Designing a small helical binder for a putative esterase

A proline on an exposed helix marks this site on a putative esterase from Actinomycetes. Valine, leucine and glutamate side chains follow it, and a neighbouring helix contributes a cluster of arginines. Every structure and binding outcome described here comes from computation, and none has been measured.

Target sequence: MVSVQAKLRMAALRASGQKRFYDNASALHHRLPRHQKPSMARPPRKIRRRVDVGQHEVNGFPCFTFRPRTEPASDLHVLHLHGGGYVEQVEKHHWTYAADLVARLGCAVTLPVYPLVPHHDHTATIPMVQAAHDGIEAERVVVSGDSAGGALALAIAQNLRAAGRPQPERLILYSPWLDVLLEDPVSELLDETDPMLGIAGLREAGRMYAEGTDPRDPLVSPIHADPAGLAPITLFIGTRDVLLPDCRRFRARARDAGTEVDYREYPGMFHNWLMQAIPEGVEAMNHVERLLRRRPVTTPSAPGRGSSPTPG

Starting binder, a 66-residue miniprotein: SEEEERKKAIKAFRKFHKKYKEYKKAKKSGTSSKYSAKEIFKMLSKIAQRFPKYMNDDSVDILLNM

Backbone model:
Amino acid sequence: MVSVQAKLRMAALRASGQKRFYDNASALHHRLPRHQKPSMARPPRKIRRRVDVGQHEVNGFPCFTFRPRTEPASDLHVLHLHGGGYVEQVEKHHWTYAADLVARLGCAVTLPVYPLVPHHDHTATIPMVQAAHDGIEAERVVVSGDSAGGALALAIAQNLRAAGRPQPERLILYSPWLDVLLEDPVSELLDETDPMLGIAGLREAGRMYAEGTDPRDPLVSPIHADPAGLAPITLFIGTRDVLLPDCRRFRARARDAGTEVDYREYPGMFHNWLMQAIPEGVEAMNHVERLLRRRPVTTPSAPGRGSSPTPG
Amino acid sequence: SEEEERKKAIKAFRKFHKKYKEYKKAKKSGTSSKYSAKEIFKMLSKIAQRFPKYMNDDSVDILLNM
């Protein structure tokens, strides 16, 4: 049953006009400056009071790492790839999410402020987030992403597989945007009930992101990727989301390929609800916390009952 | 073309969903629907036969639960 807080949040989203940013290509281009303000590319001051904030550059772009202020970080390092259709700069709720993970898990969280369209495209963005991933030195690496960031998480996993390199422990995908073309006809109908996203604007953002490349390229639209050999996946999606049909199809293809998918579909939820201060968002975050507190069964260096470590 | 078939499927899905939504609203409120359950399922069956590429179990489930 959808909570009162979730219903009120959806009503507020409809009244705010957030969906209008995605109404069409013209609306998207006209409103871009308000979604890419330079001040958005840094953590807010109140976040810096909650966590220790490190900053470095990756391919000339800012990359922030959050750690606990009063104790060393655990062996878990999360790389989080923010959403926003490749057009919207990192937002307050992304910074809050990263700080909340640190508070819940005692982990480190890296958040790349990656290149955005139209000034850049996937040829800058994917290598930048790949380099951010590759610079992480931790025993346990988890890659997460919301919306467009979910596609970036899958692009990293595809590149690692192609290079014969180890997968992250898990991919955690929040309302992932798996097809920049949004070709599934049911997505068009969901546009009528989605309080946040608009298909026409997303297609324009996707066009700019894919520039010069087939938008069906698996790195651009992971719905076309072979899911075999990717990391285990946890995937959250709401039923009031234009992205739902592609998420269901991806789950089926991944299962057919033997890839683990922990699929969490929330009835009546809107795009990226986990980033919201509502009961359903708290529940989804509690699941992520429980999932990440557990050590992977296949961790080779963990002391085990009746096993002897072999140096070397 | 493949794009033209997709546009036809969208039109058919939208037309169905509008009628189905009216049917569900009428049943919930206890008023008379313009459409019978038999008519609704007949429309859905025709769409599934016409557009098998786009009408699978997941698509049907979404359409009926939107």
């Amino acid at each position: 049953m959808v909570s009162v807080q979730a219903k009120l949040r959806m009503a507020a989203l409809r009244a705010s006009g957030q969906k209008r940013f995605y109404d069409n290509a013209s609306a998207l281009h006209h409103r871009l400056p308000r979604h890419q303000k330079p001040s958005m590319a840094r953590p807010p001051r109140k976040i810096r009071r909650r966590v220790d904030v490190g900053q470095h550059e990756v391919n000339g772009f800012p990359c922030f790492t959050f750690r606990p202020r009063t104790e060393p970080a655990s062996d878990l390092h999360v790389l989080h790839l923010h959403g926003g259709g490749y057009v919207e700069q990192v937002e307050k709720h992304h910074w809050t999410y990263a700080a909340d993970l640190v508070a819940r898990l005692g982990c480190a969280v890296t958040l790349p402020v990656y290149p955005l369209v139209p000034h850049h495209d996937h040829t800058a963005t994917i290598p930048m987030v790949q380099a951010a991933h590759d610079g992480i030195e931790a025993e346990r690496v988890v890659v997460s992403g919301d919306s467009a960031g979910g596609a970036l998480a899958l692009a990293i996993a595809q590149n690692l597989r192609a290079a014969g390199r180890p997968q992250p422990e898990r991919l955690i995908l929040y309302s992932p945007w798996l097809d920049v073309l949004l070709e599934d006809p049911v997505s068009e109908l969901l546009d009528e009930t989605d309080p946040m996203l608009g298909i026409a604007g997303l297609r324009e953002a996707g066009r700019m992101y894919a520039e010069g490349t087939d938008p069906r390229d698996p790195l651009v639209s992971p719905i076309h990727a072979d899911p075999a050999g990717l990391a285990p996946i946890t995937l959250f999606i709401g039923t009031r989301d234009v992205l739902l049909p592609d998420c269901r199809r991806f789950r089926a293809r991944a299962r057919d390929a033997g890839t683990e998918v922990d699929y969490r579909e929330y009835p009546g939820m809107f795009h990226n609800w986990l980033m919201q201060a509502i009961p359903e968002g708290v529940e989804a975050m509690n699941h992520v916390e429980r999932l990440l507190r557990r050590r992977p069964v296949t961790t080779p260096s963990a002391p085990g009952r009746g096993s002897s470590p072999t140096p070397g | 073309s493949e794009e033209e078939e997709r546009k036809k499927a969208i039109k058919a899905f939208r037309k169905f969903h509008k009628k189905y939504k009216e049917y569900k609203k009428a049943k919930k409120s206890g008023t008379s629907s313009k459409y019978s359950a038999k008519e609704i399922f007949k429309m859905l069956s025709k769409i599934a036969q016409r557009f098998p590429k786009y009408m699978n179990d997941d698509s049907v489930d979404i359409l009926l639960n939107m």

Residues numbered up to 66 below are the binder's, and those with higher numbers are the target's. At the start, binder helix 1 lies along target Pro185, Glu188 and Leu189, while helix 3 meets Val186, Leu190 and the region around Arg248. Each variant is built on the best design so far, called the current lead, and compared with it.

1. F13L+K46E changes binder Phe13, which rests against target Pro185, Val186 and Leu189, and Lys46, which sits in helix 2 without lasting target contact. Predicted binding improves, and both substitutions are kept. Leu13 retains Pro185 and Leu189 but gives up Val186, while Glu46 stays off the interface. The smaller side chain may fit more comfortably, though the charge reversal could also contribute.

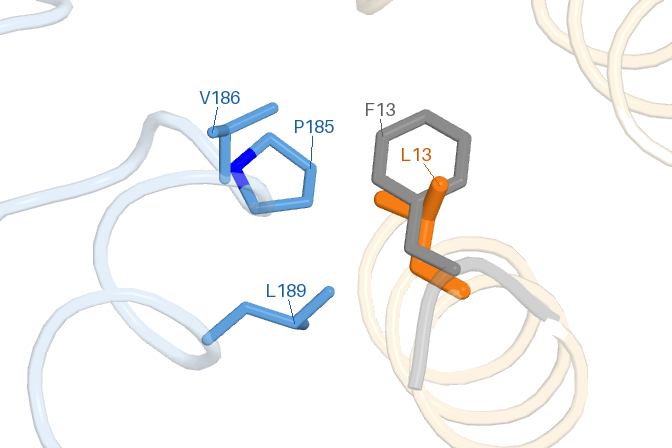
F13L beside target Pro185, Val186 and Leu189, with the old side chain gray, the new one orange and target residues blue. Throughout, dashed lines are the polar contacts of just the one model drawn; the text goes by what most predictions agree on, which may be fewer bonds.

2. R6L+R14E replaces two arginines of helix 1. Arg6 lies against target Glu183 and forms a salt bridge, a pairing of opposite charges, with Glu188, although it is also near Arg203. Arg14 bridges to Glu188 and Glu192. Computed affinity drops sharply, and the variant is discarded. No reliable bound arrangement emerges, plausibly because two positive charges vanish and a negative one now faces the glutamates.

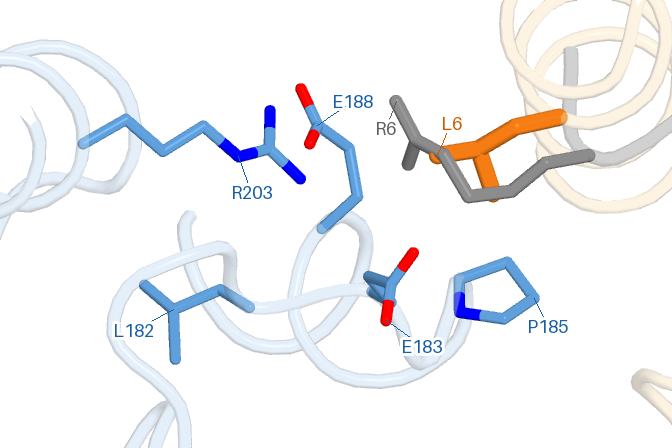
R6L with target Glu183, Glu188 and Arg203.

3. A9L+Y54P+S59A+I62Y alters Ala9, which grazes target Pro185, loop residue Tyr54, which leans on that proline, and Ser59, which brushes Val186. It also replaces Ile62 of helix 3, nestled among Val186, Leu190, Leu244, Pro245 and Arg248. The variant is predicted to be a far worse binder than the current lead and is dropped. Its placement on the target is uncertain. Tyrosine may be too bulky at position 62, but any of the four substitutions could be responsible.

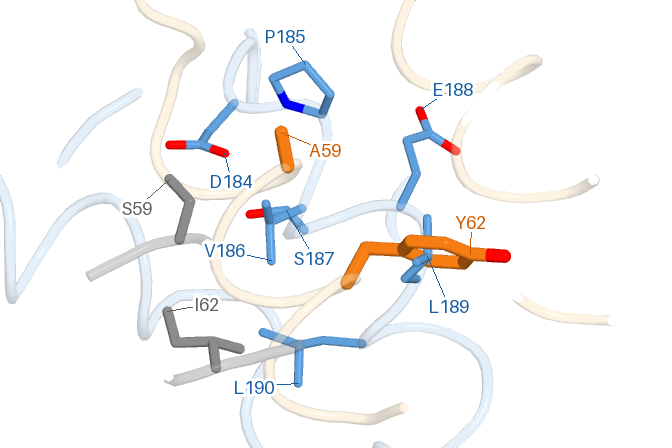
I62Y and S59A laid onto the earlier design's pose, near target Pro185, Val186 and Leu190.

4. A9V enlarges the helix 1 alanine that only just reaches target Pro185. The model suggests that this favors complex formation, and the variant becomes the current lead. Val9 now sits against the proline ring. Its two extra methyl groups probably fill a small gap with nonpolar surface.

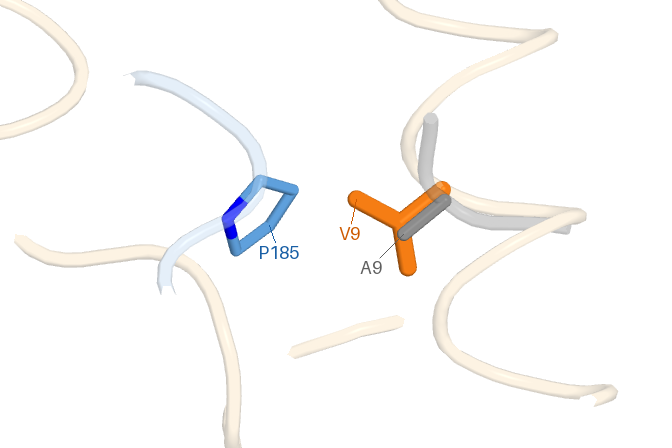
A9V beside target Pro185.

5. I10V+K21H+Y54E+D61Y changes Ile10, which contacts target Pro185 and Glu188, and Lys21, which skims Glu192, along with Tyr54 on Pro185 and Asp61, the salt-bridge partner of Arg248. The modelled hold on the target loosens, so the current lead stays. Val10 and Glu54 keep their predecessors' partners, His21 loses touch, and Tyr61 lies against Arg248 without pairing charges. The lost salt bridge is one plausible cost among several.

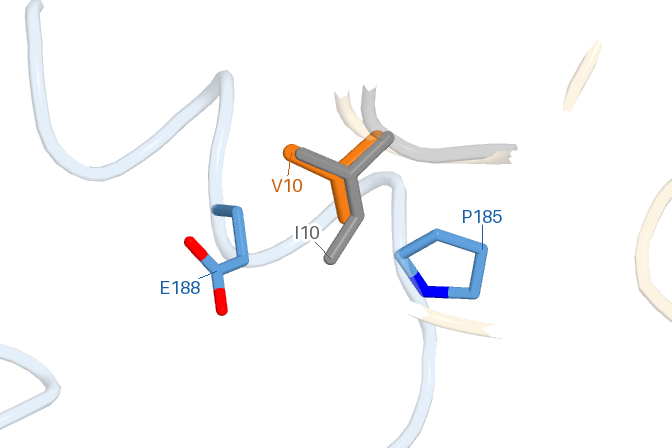
I10V with target Pro185 and Glu188.

6. R6Q+H17N replaces Arg6, which meets target Glu183 and Glu188, and His17, which touches Leu189 from further along helix 1. Predicted affinity decreases relative to the current lead, and neither substitution is kept. Gln6 hydrogen-bonds to the Glu183 backbone but has no salt bridge, while Asn17 still touches Leu189. The missing charge may matter, as may setting a small polar amide against a leucine.

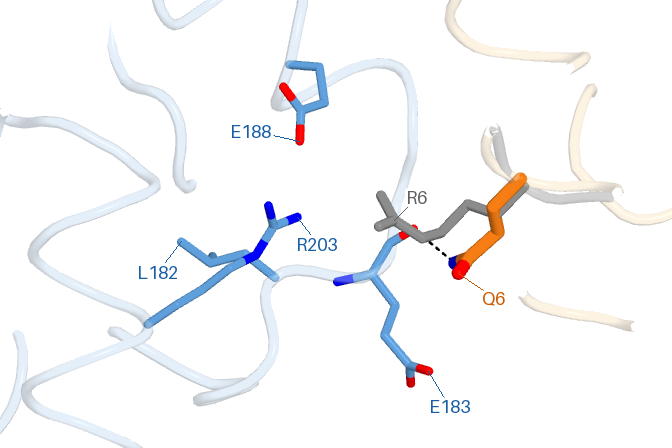
R6Q with target Glu183, Glu188 and Arg203.

7. D58Y+I62E changes two helix 3 residues: Asp58, paired with target Arg248 and Arg251, and Ile62 in its largely nonpolar pocket. Predicted binding deteriorates greatly, and the variant is set aside. The model cannot place it with confidence. Burying a carboxylate is generally costly, and so is removing a partner of two arginines, so both substitutions may do harm.

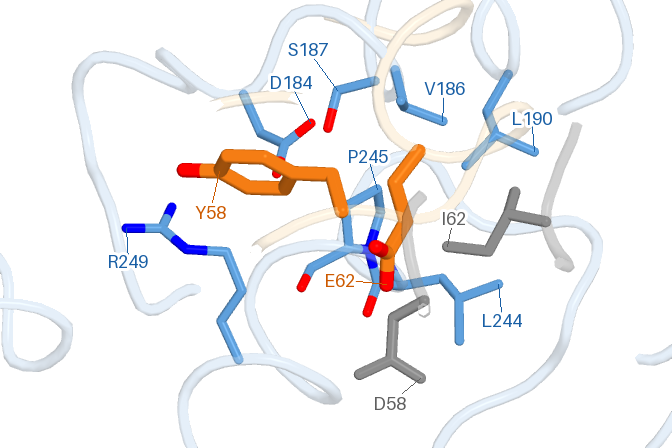
I62E and D58Y laid onto the earlier design's pose, with target Val186, Leu190, Leu244, Pro245 and Arg249.

8. K7Q+H17Y exchanges Lys7, which has no persistent target contact, and His17, which rests on target Leu189. Computed affinity goes up, and both substitutions carry forward. Gln7 remains uninvolved, whereas Tyr17 covers Leu189 and extends to Glu192. The broader ring is the likelier source of the gain, though it is not tested alone.

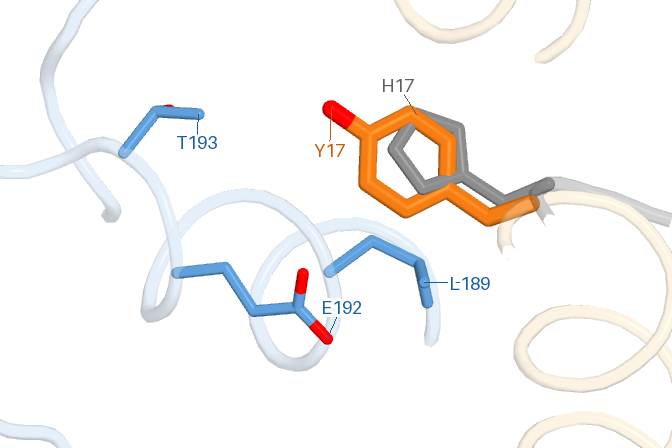
H17Y with target Leu189, Glu192 and Thr193.

9. K8A+R14K+S45A+L63M changes Lys8 and Ser45, both off the interface, together with Arg14, now paired with target Glu188, and Leu63, which meets Val186 and Leu189 from helix 3. The variant is predicted to be a better binder than the current lead and replaces it. Met63 keeps the same neighbours, while Lys14 loses the salt bridge and merely grazes Leu189. These contacts do not explain the improvement.

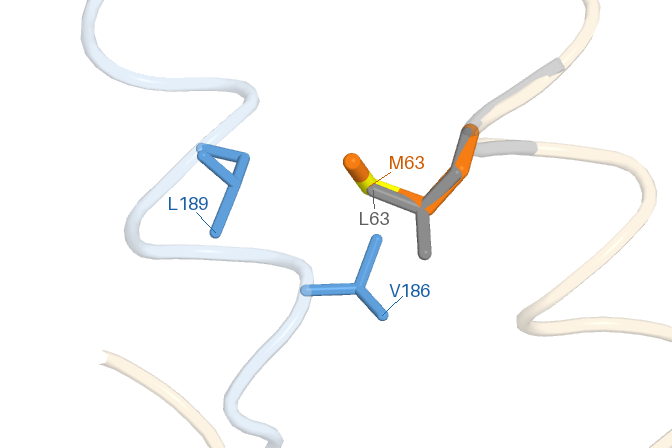
L63M beside target Val186 and Leu189.

10. K14R+F41K returns arginine to position 14, where lysine hardly reaches target Leu189, and replaces Phe41 of helix 2, which has no stable target contact. The pair is expected to favor complex formation and is adopted. Arg14 regains its salt bridge with Glu188, and Lys41 stays clear of the target. Arginine's longer reach may account for the gain, but an indirect effect of Lys41 remains possible.

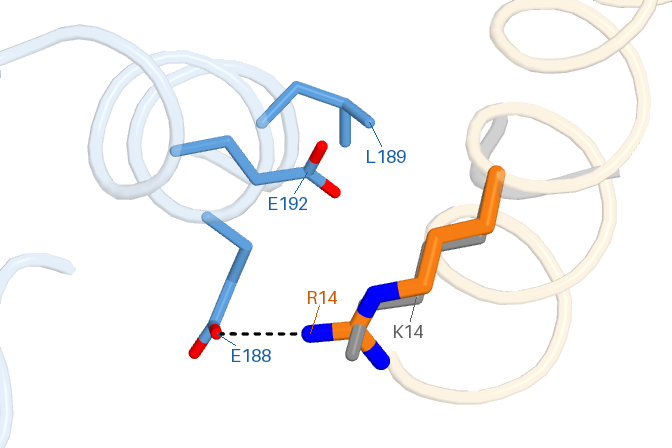
K14R with target Glu188, Leu189 and Glu192.

11. I62P changes only the isoleucine lodged among target Val186, Leu190, Leu244, Pro245 and Arg248. The predicted hold loosens drastically, and Ile62 is retained. No dependable complex is modelled. Proline lacks both isoleucine's reach and the backbone NH used in helical hydrogen bonds, so it probably underfills the pocket and distorts helix 3.

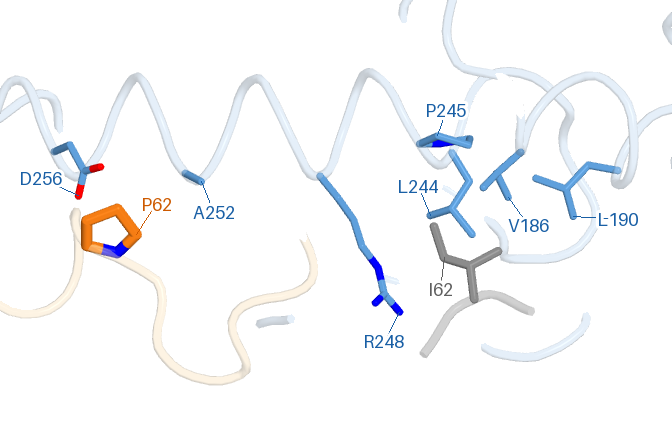
I62P laid onto the earlier design's pose, among target Val186, Leu190, Leu244, Pro245 and Arg248.

12. R6E+Y54N+S59Y+I62L replaces Arg6, the partner of target Glu188, and Tyr54, which touches Pro185 and now has a backbone hydrogen bond to Arg249. It also changes Ser59, lightly touching Val186 and Arg249, and Ile62 in the pocket. Computed affinity falls far below that of the current lead, which stands. The variant has no trustworthy bound position. Repulsion between Glu6 and the target's glutamates is a reasonable suspect, and whether leucine alone would serve at position 62 remains unknown.

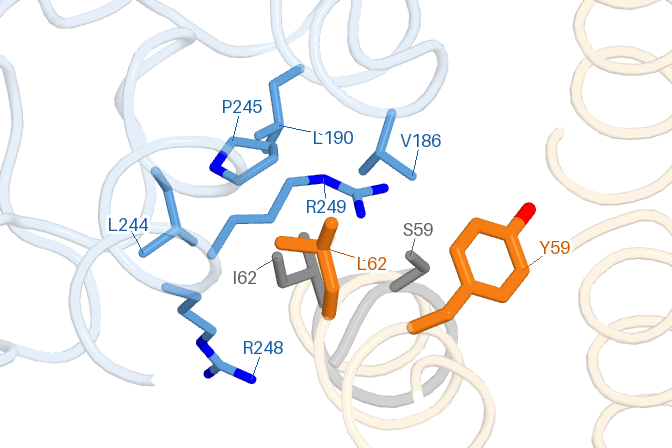
I62L and S59Y laid onto the earlier design's pose, with target Val186, Leu190, Arg248 and Arg249.

13. I10N puts an amide in place of the isoleucine lying against target Pro185 and Glu188. Predicted binding deteriorates, so Ile10 stays. Asn10 makes only glancing contact with either residue. Nearby, binder Arg6 leaves Glu188 and Arg203 for a salt bridge with Glu183 and a hydrogen bond to its backbone, while binder Glu2 approaches the like-charged Glu183. The new polar contacts apparently fail to make up for lost nonpolar packing.

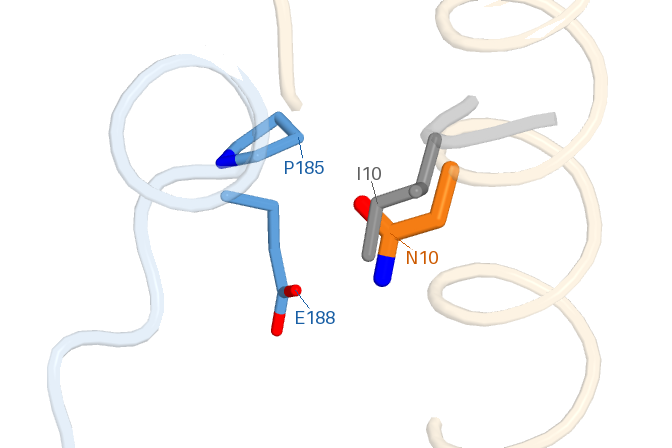
I10N with target Pro185 and Glu188.

14. R6E+L13F reverses the charge that faces target Glu183 and Glu188 and restores phenylalanine where Leu13 contacts Pro185 and Leu189. Computed affinity goes steeply down, and the variant is rejected. No convincing bound arrangement is found. Because the starting design binds in the model with Phe13, repulsion at position 6 seems the larger problem, although the two effects are not separated.

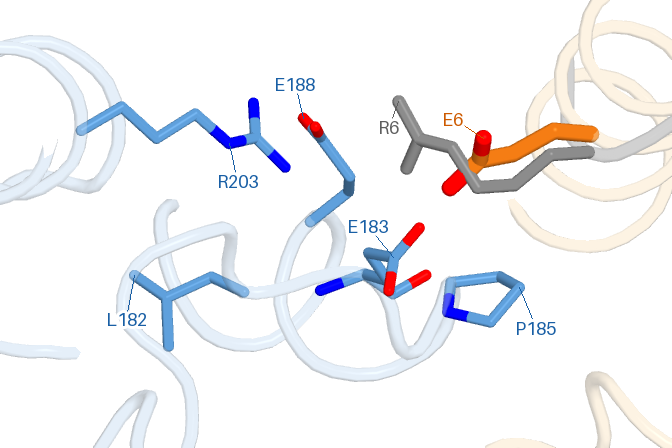
R6E laid onto the earlier design's pose, near target Glu183, Glu188 and Arg203.

15. Y17F+M66Y removes the hydroxyl from Tyr17, which spans target Leu189 and Glu192, and enlarges the terminal Met66, which lies on Leu189 and Leu190. The variant is predicted to be a much worse binder than the current lead and is not kept. Phe17 holds Leu189 but loses Glu192. Tyr66 touches Leu189, Leu190 and Thr193 and hydrogen-bonds to the Leu189 backbone. Added contacts evidently need not help, and these changes do not readily explain so large a loss.

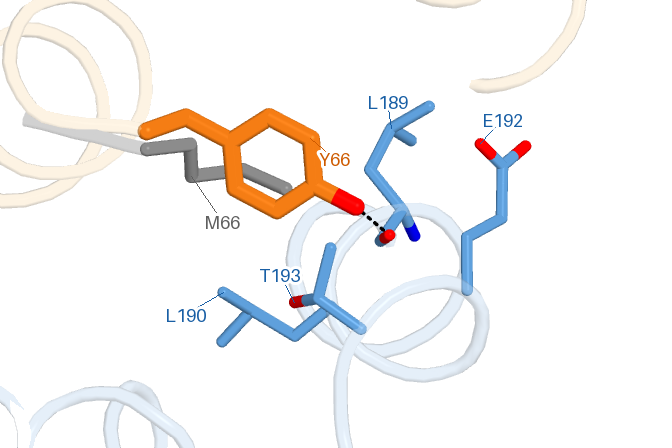
M66Y with target Leu189, Leu190, Glu192 and Thr193.

16. S59N+M66L changes Ser59, at the fringe of target Val186 and Arg249, and Met66 on Leu189 and Leu190. Predicted affinity roughly matches that of the current lead, which stays in place. Asn59 hydrogen-bonds to Asp184 and rests on Val186, while Leu66 keeps only Leu190. Elsewhere, binder Met55 gains contact with Val186 and Asp58 a backbone hydrogen bond to Arg248, but the Arg6–Glu188 salt bridge and Tyr54–Arg249 hydrogen bond disappear. Gains and losses may simply cancel.

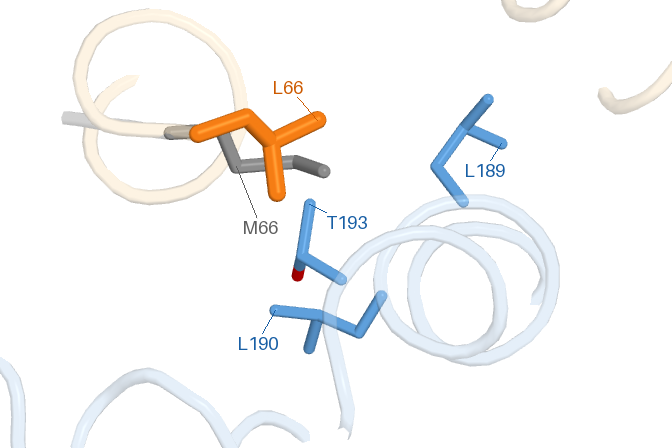
M66L with target Leu189, Leu190 and Thr193.

The best design overall is variant 10, which differs from the start by K7Q+K8A+A9V+F13L+H17Y+F41K+S45A+K46E+L63M. It is predicted to bind far better than the starting design, and its interface is modelled with confidence.

Final sequence: SEEEERQAVIKALRKFYKKYKEYKKAKKSGTSSKYSAKEIKKMLAEIAQRFPKYMNDDSVDIMLNM

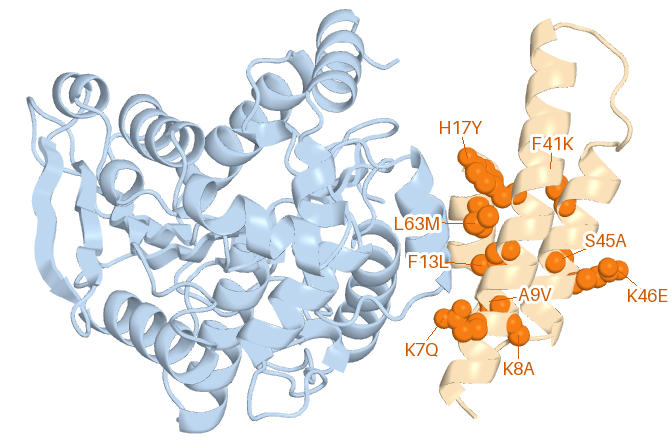
The whole final complex, with the target pale blue, the binder pale orange and side chains that differ from the start as orange spheres.

For this target, the predictions favor a nonpolar centre flanked by complementary charges. Binder Val9, Ile10 and Leu13 surround target Pro185 with medium-sized aliphatic side chains, joined by Tyr54, and single substitutions support valine over alanine at position 9 and isoleucine over asparagine at 10. Ile62 fills the pocket between the two target helices. Tyr17, Met63 and Met66 cover the surface around Leu189, with the tyrosine also reaching Glu192.

On the flanks, the predictions favor positive residues on helix 1, where Arg6 and Arg14 pair with target Glu188 and Lys21 with Glu192. They favor negative residues on helix 3, where Asp58 and Asp61 meet Arg248, and Asp58 also meets Arg251.

The clearest things to avoid, according to the models, are proline at position 62 and a small polar residue such as asparagine at 10. Every variant that replaces Arg6 or Ile62, trades Asp58 or Asp61 for tyrosine, or puts glutamate at 14 also has weaker predicted binding, as does Y17F+M66Y. Most of that evidence comes from combined substitutions, so it argues for preserving those side chains without showing how much each contributes.